Nanobody design against an SMI1/KNR4 family protein from Gammaproteobacteria

Target sequence: MNFEEFSKLIAEKKRSNPIWFQLEGDAPSSKEEIYQLEANIDAQLPDEYRQFVTKFGSGYFAFSAVYSPNPDSNFPLEKTNFNNQGIRKNYIIFSENGSGDHYGFQVSEKKCSSGVFFWDHELEEWHRTEYSNLFAFLASTALNNNE

Starting nanobody, numbered sequentially like the target: QVQLQESGGGLVQAGGSLRLSCAASGSNIYILGFGWYRQAPGKEREFVAGIGRNGHTLYADSVKGRFTISRDNAKNTVYLQMNSLKPEDTAVYYCAVLVGALFFFFYNPQGLKEYWGQGTQVTVSS

Predicted starting complex, target first:
């Protein structure tokens, strides 16, 4: 899913199901905030992540959350990854499911790929998901009321 | 589990008024917001009005100025005051509630759940 398709989907869901967005997220991030975050985690985040937090903000997002460049967020990406070093290894954690599991981007040569991976806390392993990028992930998990 | 009880529907002449109520019940529920939706025969369900926990309201353009949403937090009840009713307002009206789980000092977004009432018929005659 590309940025334009995702942006249209958000606009549609906000019009058809506005009560899904009752938890206010963090303000949109500046390019400087994203650059500082990437320097601090020593990895380049996916383009879709940068596009998302710049346009839509971070933190709460309908039925999900996107970890934030803002260290004062309820969902700070940097602090969360620092506190989960034993889990993340070659991944950057960007979301969760509230059951002890995590979602992450795989890192190679200090660059994240767009594909979404899932940490299963029972198996203690990372697995590739069906989500080709952040937008596909959020379309399924945040902008859908199915559990 | 959350249960929703809708009431206040019925038959009314054009230009008339109705007041819908929807009471939410259940143990340890935390309501983030209510919504009213409607579905006319052969049409998709559409948003009518919503109210958040901070009292912020939102209305569909087709009902602005005629309908008023309100809530009573002590009773976990949402109301829809419908004035200047028109035949095109004829539909089944559904209440929806967004419920969260509070963990310490923030809501877990994956614990959000949306519940729906059974619907109440509103019929506006010419």

All structures and outcomes were computed, not measured by experiment.

The G52A candidate was compared with the starting design, and its predicted binding was far worse. Gly52 in CDR2 had grazed the target's Gln22, while alanine gave no reliable model of the complex. Even a methyl group may have been too much here.

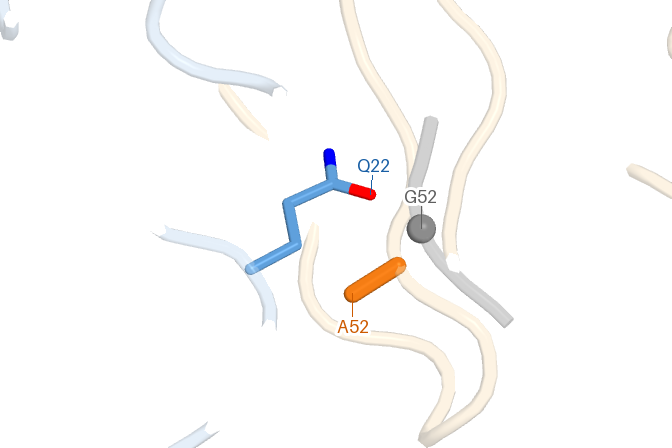
G52A beside Gln22, with the old side chain gray, the new one orange and target residues blue. These views use one predicted model apiece and draw its polar contacts as dashes; the discussion ignores those that don't recur across predictions.

L32M was expected to lower affinity sharply. Leu32 in CDR1 had rested against the target's Leu23, and with methionine no dependable pose emerged. A branched side chain may have fitted this hydrophobic spot better than a flexible one.

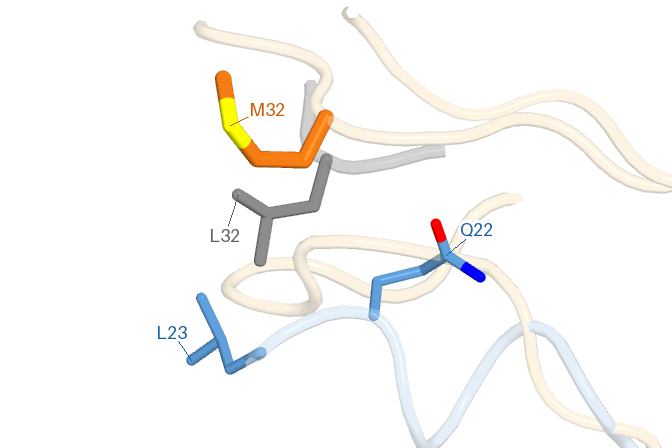
L32M laid onto the earlier pose, near the target's Gln22 and Leu23.

With L98M/P109M in CDR3, the nanobody was predicted to bind more loosely. Met98 kept leucine's contacts with the target's Trp20 and Phe63 but lost Ile19. Met109 kept proline's contacts with the target's Tyr60 and Ser64 and added Ala65 and Phe75. The loss at Ile19 may have outweighed those gains, though neither change was tried alone.

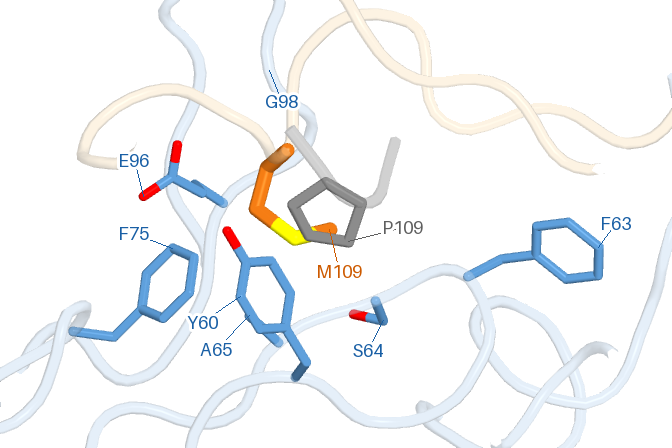
P109M among target residues including Tyr60, Ser64, Ala65 and Phe75.

For K113G, the prediction was much weaker binding. Lys113 in CDR3 had made no steady target contact, yet the candidate could not be placed reliably. Contacts did not explain this; glycine may have loosened the loop.

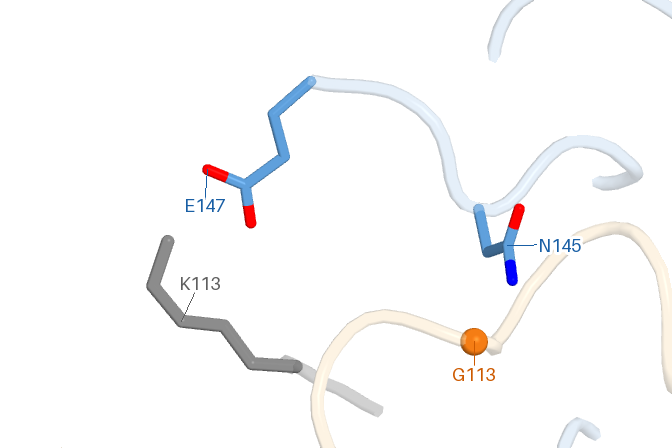
K113G laid onto the earlier pose, near the target's Asn145 and Glu147.

R53P/F106D was judged far worse in predicted binding. Arg53 in CDR2 had brushed the target's Gln22, and Phe106 in CDR3 had lain against its Phe75. No convincing complex remained. Either proline's backbone constraint or the swap of an aromatic ring for a charge could have been responsible.

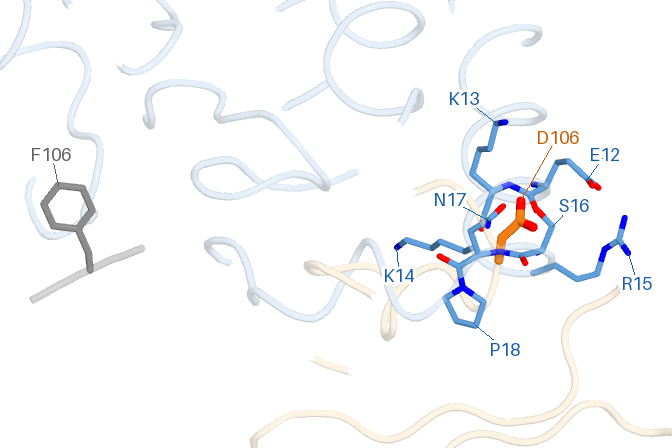
F106D laid onto the earlier pose, with target residues Glu12 through Pro18.

F34W/P109I was expected to raise affinity greatly, and became the best design so far. Position 34 in CDR1 only skimmed the target's Ile19 with either ring. Ile109 retained the target's Tyr60 and Ser64 and also reached Ala65, Glu96 and Asn97, while the nanobody's Asn108 gained a hydrogen bond to the target's Gly98 backbone. Isoleucine plausibly filled this site more fully than proline, but the two changes were not separated.

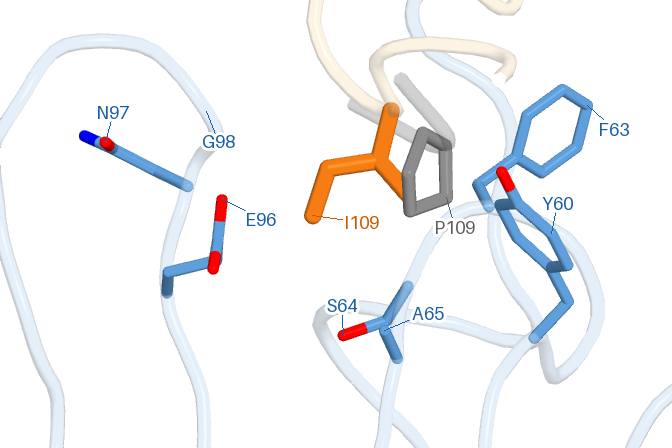
P109I among target residues including Tyr60, Ser64, Ala65, Glu96 and Asn97.

With L58F added, the nanobody was predicted to bind more tightly, and the change was carried forward. Leu58 in CDR2 had touched the target's Pro18; the broader phenylalanine covered both Pro18 and Gln22, probably a better match for that surface. The nanobody's Leu98 gave up its own contact with Gln22, and framework Tyr37 gained a hydrogen bond to the target's Asn17.

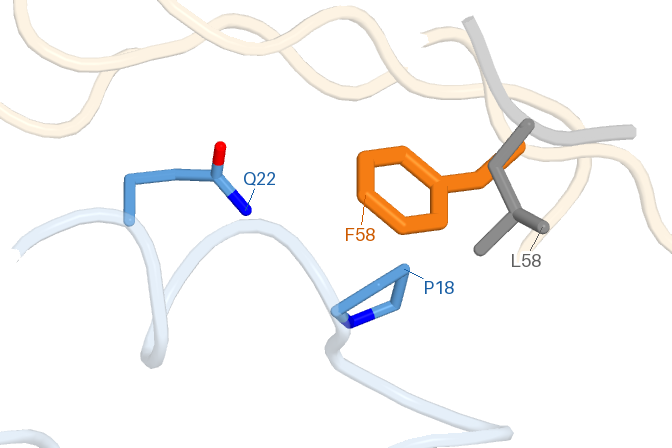
L58F beside the target's Pro18 and Gln22.

For Y107F, the prediction was weaker binding than the best design so far. Tyr107 in CDR3 had lain against the target's Leu23 and Tyr60, with a backbone hydrogen bond to the latter. Phe107 merely grazed the target's Asn74, and the nanobody's Ile109 took over Leu23 and the hydrogen bond. The missing hydroxyl apparently affected how the whole loop sat.

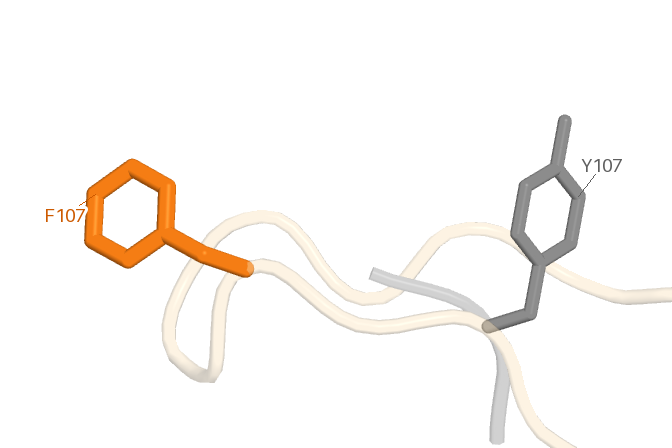
Y107F with the old binder laid onto the new pose, and no target residue close enough to draw.

F104R/F105Y was judged far worse in predicted binding. Neither CDR3 phenylalanine had steadily touched the target; Arg104 did not either, and Tyr105 only brushed its Asn74. However, the nanobody's Asn108 lost its hydrogen bond and Ile109 left the target's Glu96 and Asn97, suggesting that one or both original rings supported the loop.

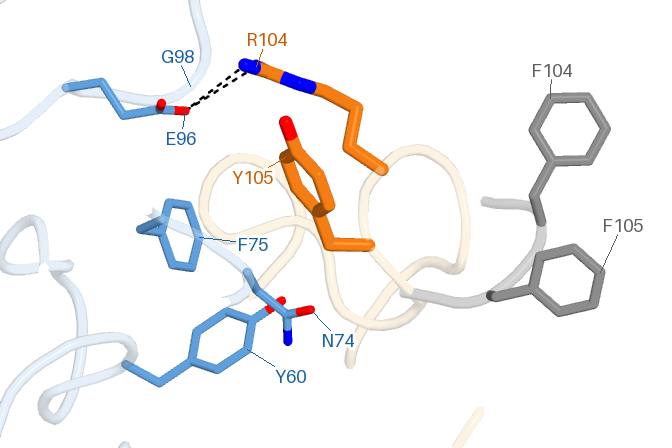
F104R/F105Y with the old binder laid onto the new pose, near target residues including Asn74 and Phe75.

N28G/Q110G was expected to leave affinity about the same, and was not adopted. Position 28 in CDR1 had no steady contact before or after. Gln110 in CDR3 had leaned on the target's Gly98, whereas glycine just skimmed Asn97 and Gly98, and the nanobody's Ile109 picked up Ala65. Both replaced side chains appeared dispensable.

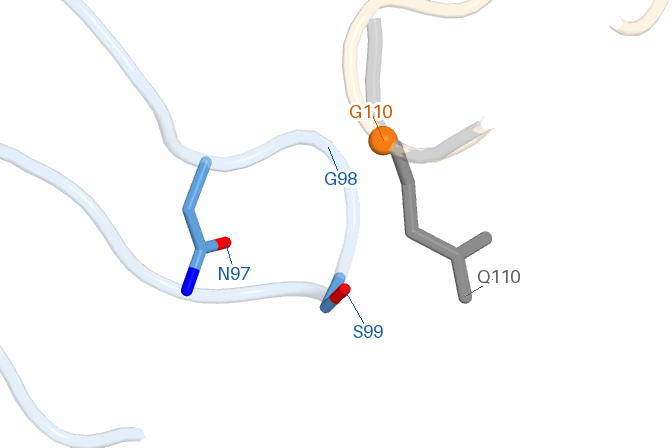
Q110G near the target's Asn97, Gly98 and Ser99.

With R53I/L112A, the nanobody was predicted to bind far more loosely. Ile53 replaced a faint contact with a backbone hydrogen bond to the target's Gln22. Ala112 in CDR3 kept the target's Phe63 and formed a backbone hydrogen bond to Asn146, but lost Leu23. The pose shifted, and the nanobody's Leu32 and Tyr107 also left Leu23. The new bonds seemingly could not make up for the lost hydrophobic contacts.

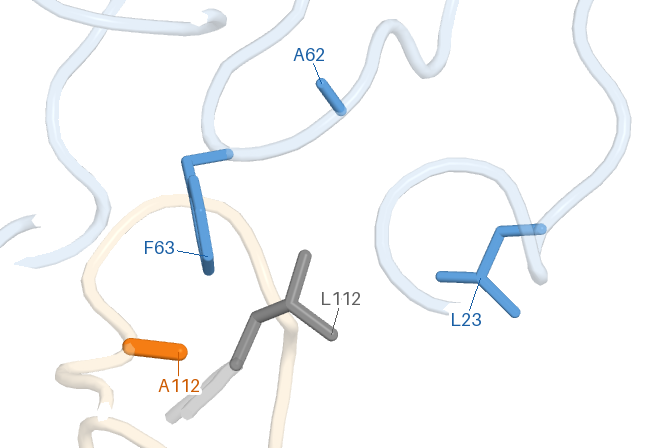
L112A near the target's Leu23, Ala62 and Phe63.

For N108V, the prediction was weaker binding. Asn108 had touched the target's Gly98 and hydrogen-bonded to its backbone. Valine, whose side chain cannot form that bond, met the target's Phe75 instead, and neighboring Ile109 lost the target's Glu96 and Asn97. Asparagine probably anchored this stretch of CDR3.

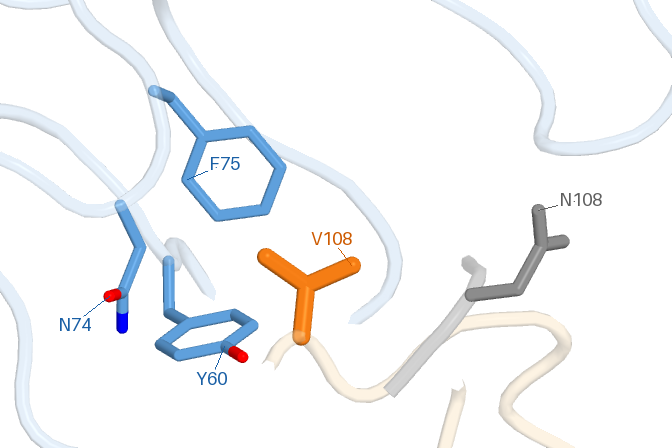
N108V with the old binder laid onto the new pose, near the target's Tyr60, Asn74 and Phe75.

G52D/A96I was judged far worse in predicted binding. Asp52 pressed on the target's Gln22, which glycine had only grazed, while position 96 in CDR3 still just skimmed its Ile19. The nanobody's Phe58, Leu98 and Tyr107 lost the target's Gln22, Trp20 and Leu23, respectively. Added bulk at either position may have pushed the surfaces apart.

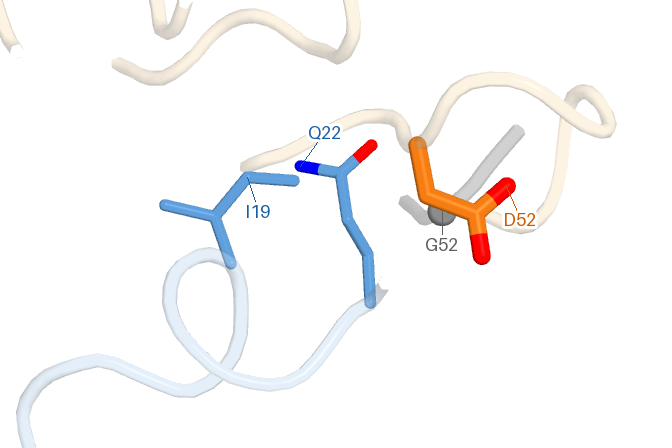
G52D near the target's Ile19 and Gln22.

L112R was expected to lower affinity sharply. Leu112 had contacted the target's Leu23 and Phe63, and arginine yielded no trustworthy pose. A long, charged side chain was probably ill suited to this hydrophobic patch.

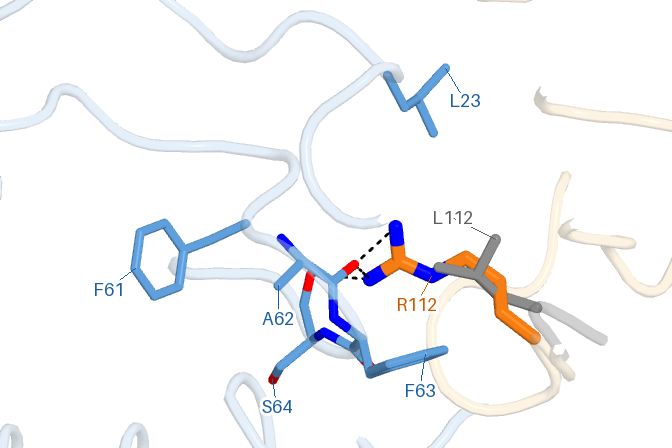
L112R among target residues including Leu23 and Phe63.

With G33M/K113T, the nanobody was predicted to bind far more loosely. Gly33 in CDR1 had lightly touched the target's Ile19 and Gln22, and methionine lay firmly against Gln22. Position 113 only brushed the target's Phe63 before and after. The pose moved, costing the nanobody's Tyr107 its Leu23 contact and its hydrogen bond to Tyr60. Crowding at 33 was a plausible cause, though losing Lys113 could also have mattered.

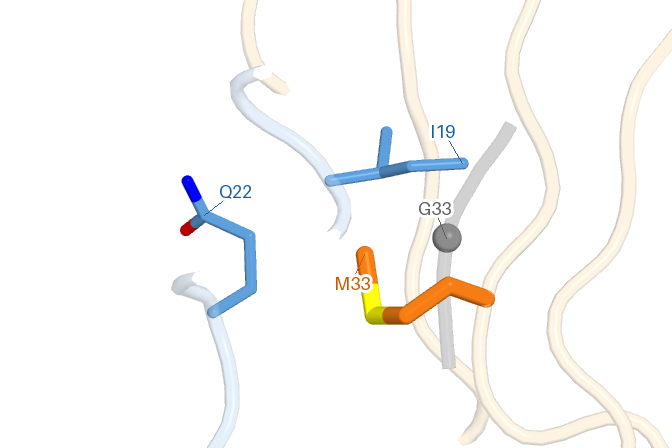
G33M near the target's Ile19 and Gln22.

For G52Q/A96Y, the prediction was much weaker binding. Both positions had previously made only faint contact. Gln52 hydrogen-bonded to the side chain and backbone of the target's Gln22, and Tyr96 met its Ile19 and hydrogen-bonded to Trp20. Yet the nanobody's Tyr37 and Asn108 lost their hydrogen bonds, suggesting that the larger residues made contacts at the expense of the wider fit.

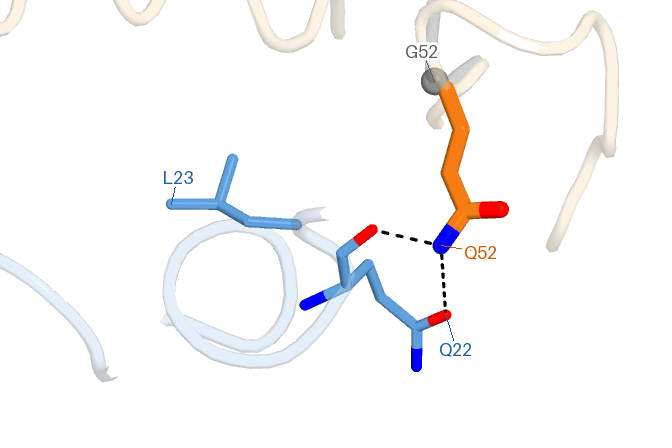
G52Q with the old binder laid onto the new pose, near the target's Gln22 and Leu23.

The best design overall carried F34W/L58F/P109I. It was predicted to bind far better than the start, with a confidently modelled interface.

Final sequence: QVQLQESGGGLVQAGGSLRLSCAASGSNIYILGWGWYRQAPGKEREFVAGIGRNGHTFYADSVKGRFTISRDNAKNTVYLQMNSLKPEDTAVYYCAVLVGALFFFFYNIQGLKEYWGQGTQVTVSS

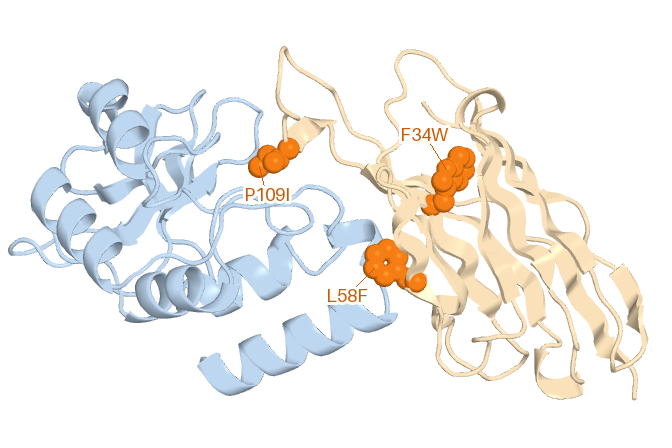
The final complex, with the target pale blue, the nanobody pale orange and the changed side chains as orange spheres.

The predictions favored hydrophobic coverage of the target's Ile19, Trp20, Leu23 and Phe63 by nanobody leucines at 32, 98 and 112, with Tyr107 against Leu23 and Tyr60. They also favored aromatic rings at nanobody positions 47 and 58 against the target's Pro18, and branched Ile109, introduced together with Trp34, reaching its Tyr60, Ser64, Glu96 and Asn97. Polar anchors ran from the nanobody's Asn108 to the target's Gly98 backbone, from Tyr37 to Asn17, and from Glu114 to Trp20 and Asn145, though only the first was tested directly.

The predictions argued against any side chain at nanobody position 52, a charge at 112 and removal of the Tyr107 hydroxyl. Extra bulk at 33 or 96 was also disfavored, though tried only in pairs. Candidates that replaced Lys113 or the Phe104/Phe105 pair fared poorly despite those residues making little contact, whereas Asn28 and Gln110 tolerated glycine. New hydrogen bonds brought no predicted net gain when they came with the loss of established contacts.